# A minibinder on the strands and loops of a UPF0235 protein

The binder covers a face of β-strands and neighboring loops on UPF0235 protein KC929_02990, from a Patescibacteria bacterium. The 90-residue minibinder starts out meeting this surface mainly through its second and third helices.

Target sequence: MENKIRIAVRVQPNARVNRVEKVGVVSYRVMTTASPEAGKANQAVIKLLAKHLGVAASLITLISGGNARDKVFQIQT

Starting binder: SDEFKRELFNFFLDVLENLAGSEVGIDDSFFNAIKDFSLEEFLDVFIDQIYNVAKEYGLEDRRLEYVKKIRDEIVVVRISGGKVEIYIRQ

The two are predicted to dock like this:
Amino acid sequence: MENKIRIAVRVQPNARVNRVEKVGVVSYRVMTTASPEAGKANQAVIKLLAKHLGVAASLITLISGGNARDKVFQIQT
Amino acid sequence: SDEFKRELFNFFLDVLENLAGSEVGIDDSFFNAIKDFSLEEFLDVFIDQIYNVAKEYGLEDRRLEYVKKIRDEIVVVRISGGKVEIYIRQ
């Protein structure tokens, strides 16, 4: 049975460090050293979330906010 | 209900834009991505977003309150004491 969950993520690009912080039940803040340019921050955020959540990066899909700081990701579990 | 959550979304977006003094990067695709959350999860997303915007603009220590009647409910967003609360009451 495929299970999918969604999480809301606020991203701070161009940060001094890479960091993931759970800030609510379904909410995370992600700091990344990656630039905010299209695609680069999203790829960096997926990798950081994958490591934090203990899931393969291929199971994380951007659903909303591709060019925004406020994003929603779907995680297949 | 999806209709109630849409009205909540519009209200919370108005709050965010008032705090920021400008548009924020939250739109219909964001709503559609979270509309199936439980009501508690849906509200928690906006508590976090309103806090982050208030903090960005130095308003988290202010005493601010936004109130709107949505259907038969009164929805209150309160910023005070360095935290954000959202209440729904009748």

Every structure and binding outcome here is a computed prediction, and none comes from an assay. All mutations are in the binder, and each variant is compared with the parent, the best design up to that point.

## Helix 1 and the loop after it

Can I order G25N without worrying about losing binding? Binder G25, in a loop, only grazes target A68 and D70.

Prediction: Yes, binding should hold steady. N25 rests against target A68, but this small contact apparently adds little. The parent stays.

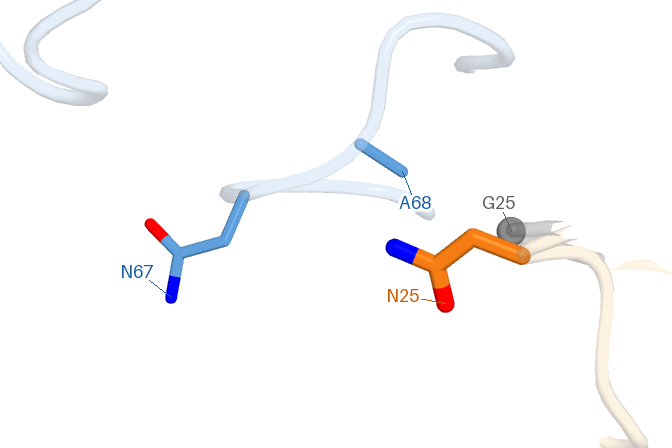
G25N near target N67 and A68, with the old side chain gray, the new one orange and target residues blue. Here and below, any dashes link polar atoms that lie close in one sampled model; only those that persist from model to model count as bonds in the text.

Does L16R improve complementarity at the interface? Binder L16, in helix 1, has no lasting contact with the target.

Prediction: Yes, binding improves, and this variant becomes the parent. R16 forms a salt bridge with target D70, while binder E23 pairs with target R10 and binder V24 meets target A68. The opposite charges probably outweigh the like charges that also draw close: R16 with target R10, and E23 with target D70.

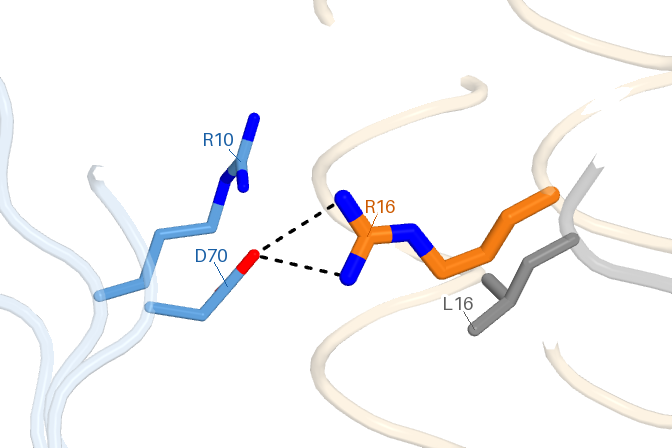
L16R with target R10 and D70.

## Helices 2 and 3 across the target's strands

If the binder carried R16Y/F30Y/D48E/E56R, would binding get stronger? R16 pairs with target D70. F30, in helix 2, makes a backbone hydrogen bond to target S64 and lies against D70, K71 and V72. In helix 3, D48 touches target V23 and hydrogen-bonds to S27, while E56 pairs with target R10 and R69.

Prediction: No, it would weaken instead. Y16 loses steady contact, Y30 loses target K71, E48 loses target S27, and R56 puts positive charge beside target R10. The vanished salt bridges, including binder E23's, are a plausible cause, though no mutation is isolated.

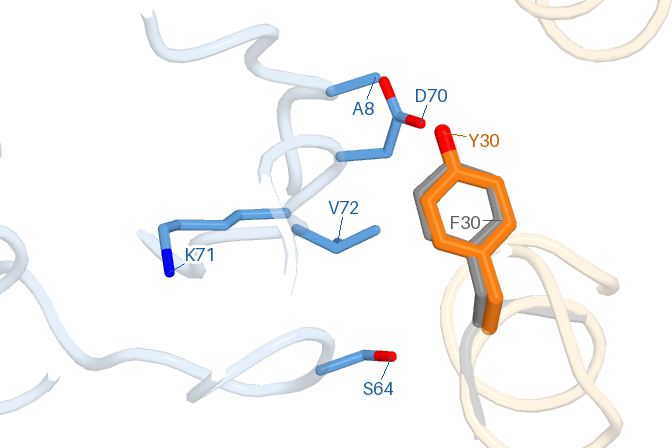
F30Y with target A8, S64, D70, K71 and V72.

Can I order F30V/A33L without risking binding? Both original residues sit in helix 2 against target V72, with backbone hydrogen bonds from F30 to target S64 and from A33 to target R6.

Prediction: No, binding likely drops sharply. No reliable bound arrangement emerges, so contacts cannot explain the loss. Valine may leave a gap, or leucine may crowd a close approach.

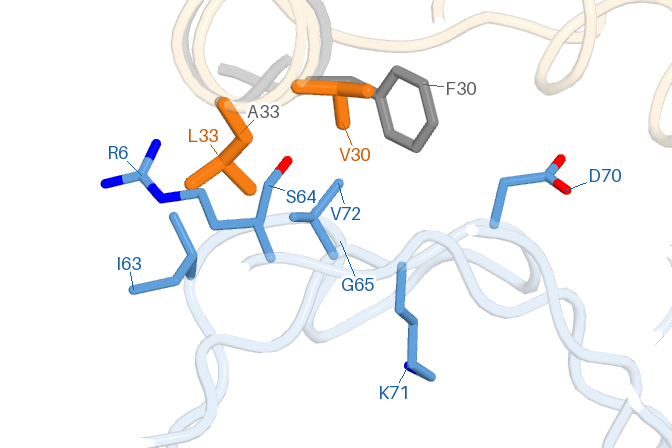
F30V/A33L overlaid on the parent's pose, near target R6, S64, D70 and V72.

Does D48S/K55E make the interface more complementary? Binder D48 contacts target V23 and S27, while K55, further along helix 3, sits near the like-charged target R29.

Prediction: Yes, binding improves, and both mutations carry forward. E55 forms a salt bridge with target R29. S48 only brushes the target, but binder D44 gains hydrogen bonds to target S27 and the V26 backbone. Either relief of repulsion or these new bonds could account for the gain.

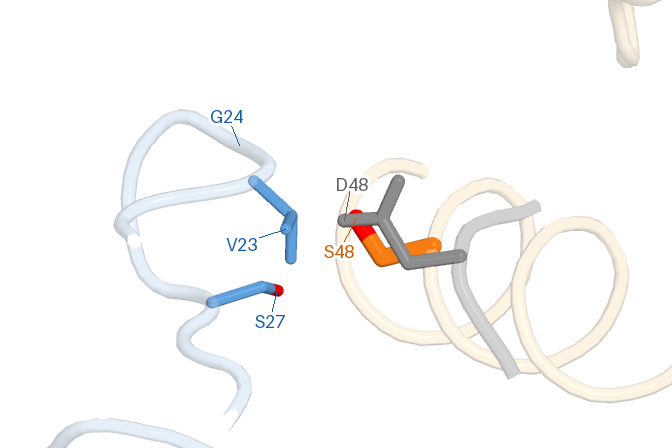
D48S with target V23, G24 and S27.

With R16K/S29A/I34V/Q49L, would the binder hold more tightly? R16 pairs with target D70, and Q49 in helix 3 leans on it. In helix 2, S29 hydrogen-bonds to target S64 and I34 touches target V72.

Prediction: No, binding would weaken. K16 keeps the salt bridge and L49 still meets target D70, but A29 and V34 hardly reach their partners, and binder F30 loses its backbone bond to target S64. A looser helix 2 is the likely cost.

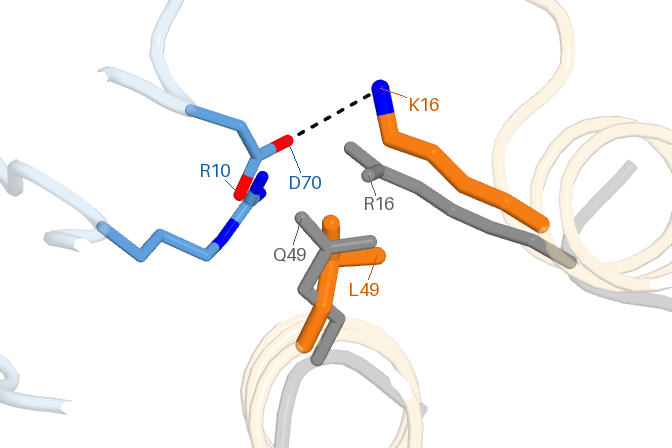
R16K and Q49L with target R10 and D70.

Can I order A33L/D44E/V53A/E56Q and expect to keep binding? A33 meets target R6 and V72. In helix 3, D44 hydrogen-bonds to target S27 and the V25 and V26 backbone, V53 skims target R10, and E56 pairs with target R10 and R69.

Prediction: No, binding likely falls steeply, and the complex cannot be modelled with confidence. A33L appears in both variants that have behaved this way so far, suggesting little room there, but the other mutations could also be responsible.

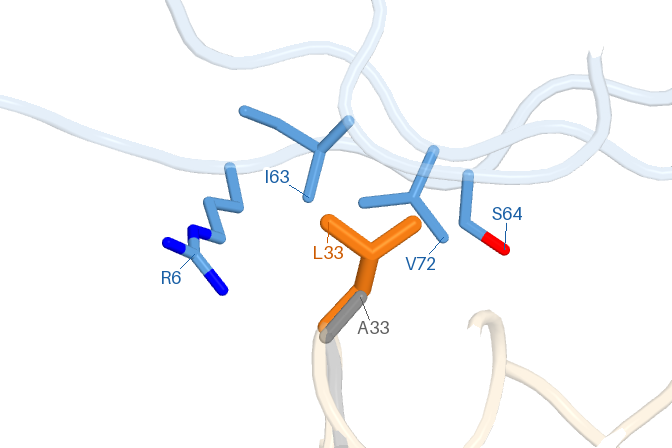
A33L overlaid on the parent's pose, near target R6, I63, S64 and V72.

Does F37V/D44Y/Q49K/N52Y improve the fit to the target? F37, in the loop after helix 2, rests on target R6 and V26. D44 bonds to the target's V25–S27 stretch, Q49 touches target D70, and N52 grazes target R10, V23 and R29.

Prediction: No, binding worsens greatly. With no trustworthy pose the cause stays open, although losing both an aromatic ring and a compact hydrogen-bond acceptor could be costly.

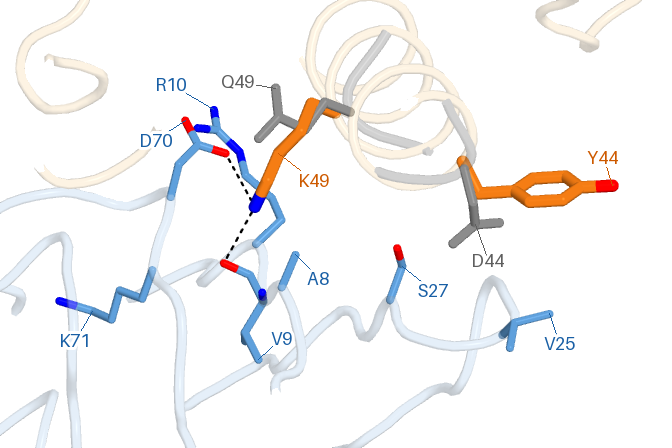
D44Y and Q49K near target R10, V25, S27 and D70.

If the binder carried I26K/F37L/E55Y/E56D, would binding strengthen? Loop residue I26 touches target D70, and F37 covers target R6 and V26. E55 pairs with target R29, and E56 with target R10 and R69.

Prediction: No, it would be far weaker. Y55 lies against target R29 and D56 pairs with all three of those arginines, R10, R29 and R69. However, K26 loses steady contact and L37 scarcely reaches target R6, making the two loop mutations the likelier causes.

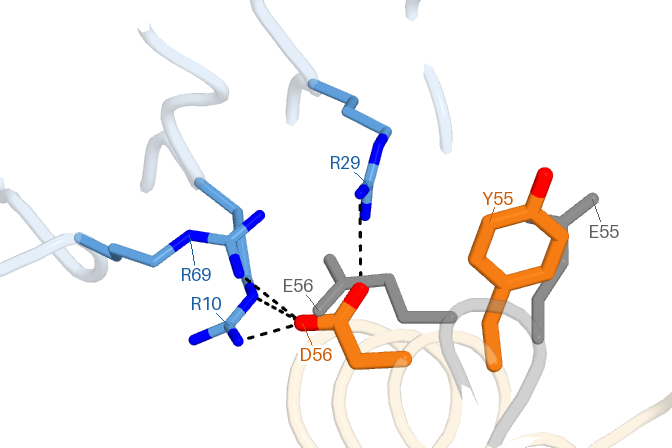
E55Y and E56D with target R10, R29 and R69.

## The loops flanking helix 2

Is E23Q safe to order as far as binding goes? Binder E23 forms a salt bridge with target R10 but also lies near the negative target D70.

Prediction: No, binding likely drops. Q23 makes no lasting target contact. Glutamine has nearly the same shape without the charge, so the attraction seems worth more than the repulsion costs.

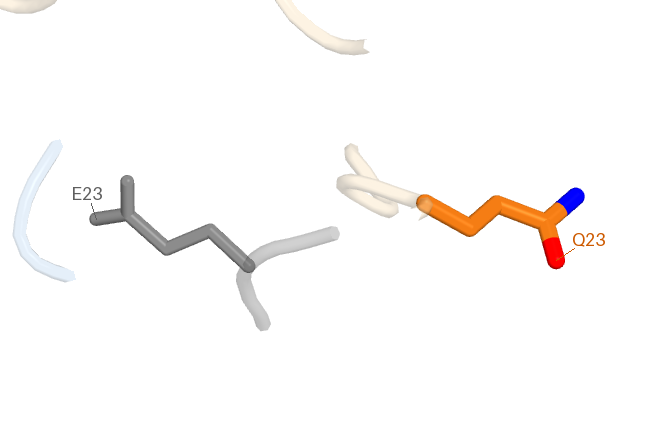
E23Q with the old binder overlaid on the new pose and no target residue close enough to draw.

Does F37E improve complementarity? The ring of binder F37 lies against target R6 and V26.

Prediction: No, binding worsens. E37 makes only glancing contact with target R6, forms no salt bridge and loses target V26. This spot seems to prefer a broad nonpolar surface to an opposite charge.

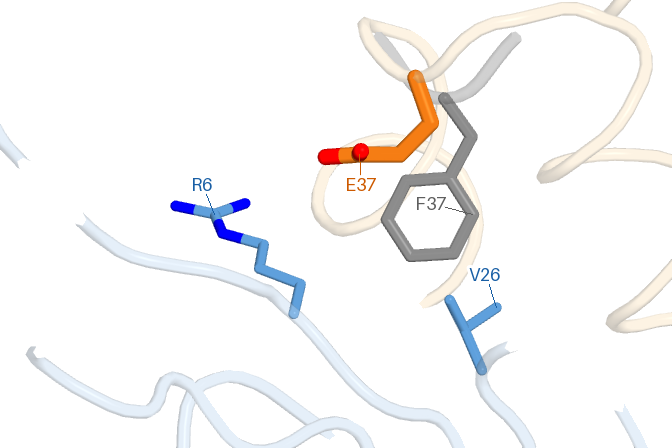
F37E with target R6 and V26.

## Around target D70 and the arginines

Would Q49M/V53I/D61G/G81N make binding stronger? Binder Q49 touches target D70 and V53 skims target R10, while loop residues D61 and G81 have no steady target contact.

Prediction: Yes, it would get stronger, and all four mutations enter the parent. M49 stays against target D70, I53 settles onto target R10, and G61 and N81 remain out of contact. Binder E23, V24 and F30 gain contact with target R69, N67 and K71 respectively, while I26 leaves target D70. Snugger packing may help, but no single mutation can be credited.

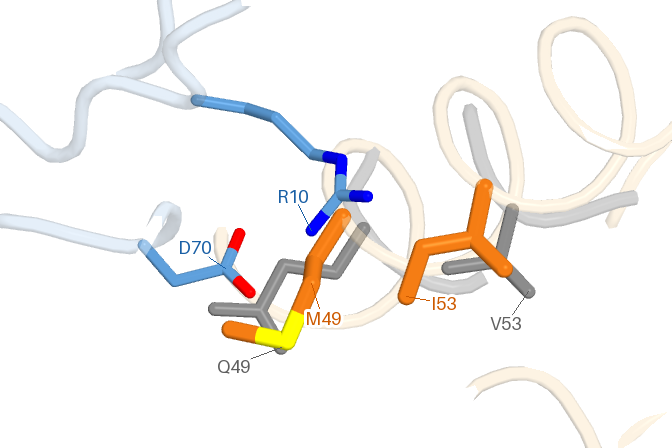
Q49M and V53I with target R10 and D70.

Can I order the reversion R16L without losing binding? Binder R16 pairs with target D70, close to target R10.

Prediction: No, binding likely drops. L16 has no steady partner, and binder E23 loses its salt bridges to target R10 and R69, though I26 regains target D70. R16 appears to support a network beyond its own contact.

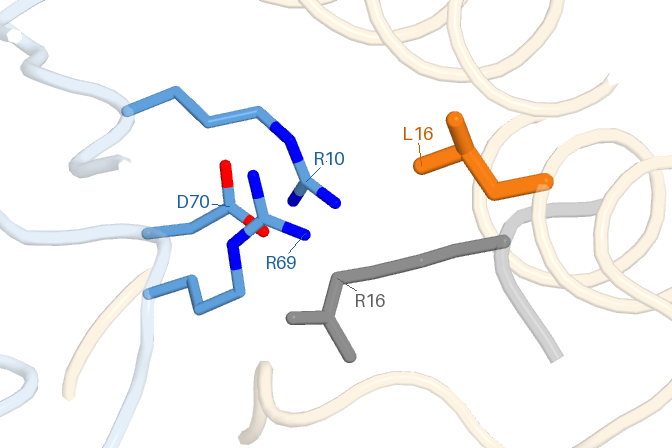
R16L with target R10, R69 and D70.

Does E55Y improve the match with the target? Binder E55 forms a salt bridge with target R29.

Prediction: No, binding is essentially unchanged, and the parent keeps E55. Y55 lies against target R29, so ring contact may substitute for charge pairing.

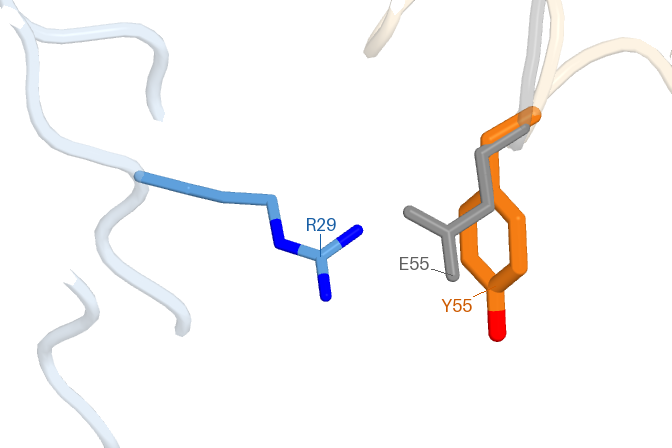
E55Y with target R29.

If the binder carried M49Q/E56D, would it bind more strongly? M49 touches target D70, and E56 pairs with target R10 and R69.

Prediction: No, binding would stay about the same, so the parent stands. Q49 still meets target D70, and D56 keeps both salt bridges and adds one to target R29. That may offset contacts lost by binder E23, N52 and I53.

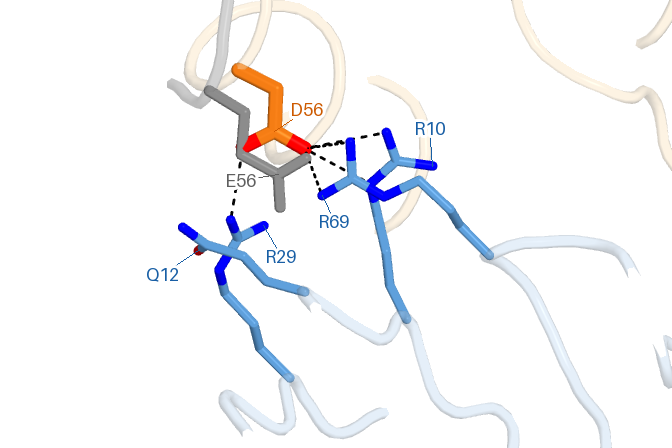
E56D with target R10, Q12, R29 and R69.

Can I order M49H/E56Q without worrying about binding? Again, M49 rests on target D70 and E56 bridges target R10 and R69.

Prediction: No, binding likely drops a great deal. H49 hydrogen-bonds to target D70, but Q56 keeps only a hydrogen bond to target R10. Losing negative charge among the arginines is the probable cause, though histidine may contribute.

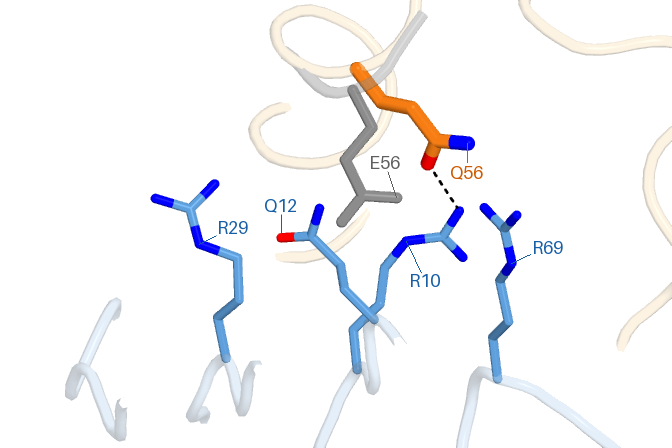
E56Q with target R10, Q12, R29 and R69.

Does D44W/M49F improve complementarity? Binder D44 hydrogen-bonds to target S27 and the V25 and V26 backbone, while M49 touches target D70.

Prediction: No, binding worsens. F49 spreads over target A8, V9, R10 and D70, but W44 trades the aspartate's bonds for one to the target V23 backbone. The added bulk apparently fails to make up for that network.

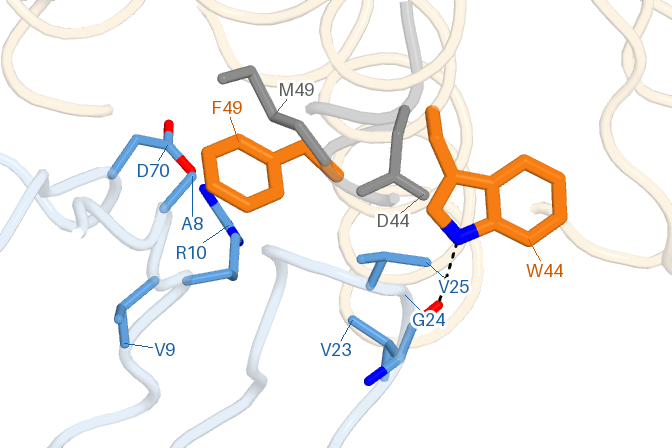
D44W and M49F near target A8, R10, V23, G24 and D70.

## The whole interface

The best design carries L16R/D48S/Q49M/V53I/K55E/D61G/G81N. It has a confidently modelled interface and is predicted to bind far better than the starting binder.

Final binder: SDEFKRELFNFFLDVRENLAGSEVGIDDSFFNAIKDFSLEEFLDVFISMIYNIAEEYGLEGRRLEYVKKIRDEIVVVRISNGKVEIYIRQ

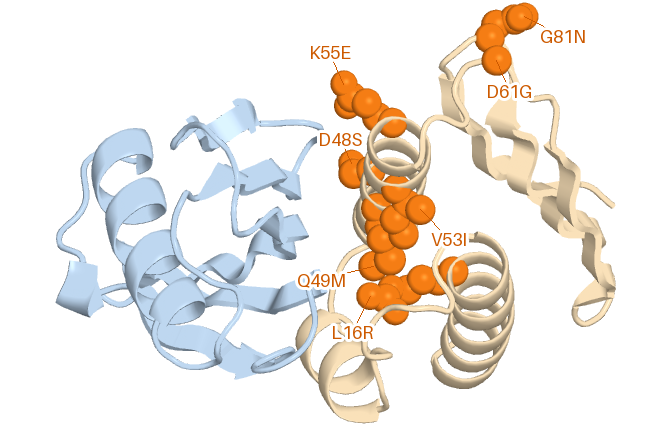
The final complex, with the target pale blue, the binder pale orange and side chains that differ from the start as orange spheres.

The predictions favor charge matching around target R10, R69 and D70: arginine at binder position 16, glutamate at 23, and an acidic residue at 56. Facing target R29, position 55 accepts glutamate or tyrosine.

They also favor phenylalanine at binder position 37, over target R6 and V26. Evidence from combined mutations supports keeping binder S29, F30, A33 and I34 close to target S64 and V72, and D44 bonded to the target's V25–S27 stretch. Position 49 appears to tolerate methionine or glutamine.

The clearest changes to avoid are leucine at 16, glutamine at 23 and glutamate at 37. Neutral or positive residues at 56, a positive one at 55, extra bulk at 33 or 44, and smaller side chains along helix 2 also look unfavorable, though none is tested alone.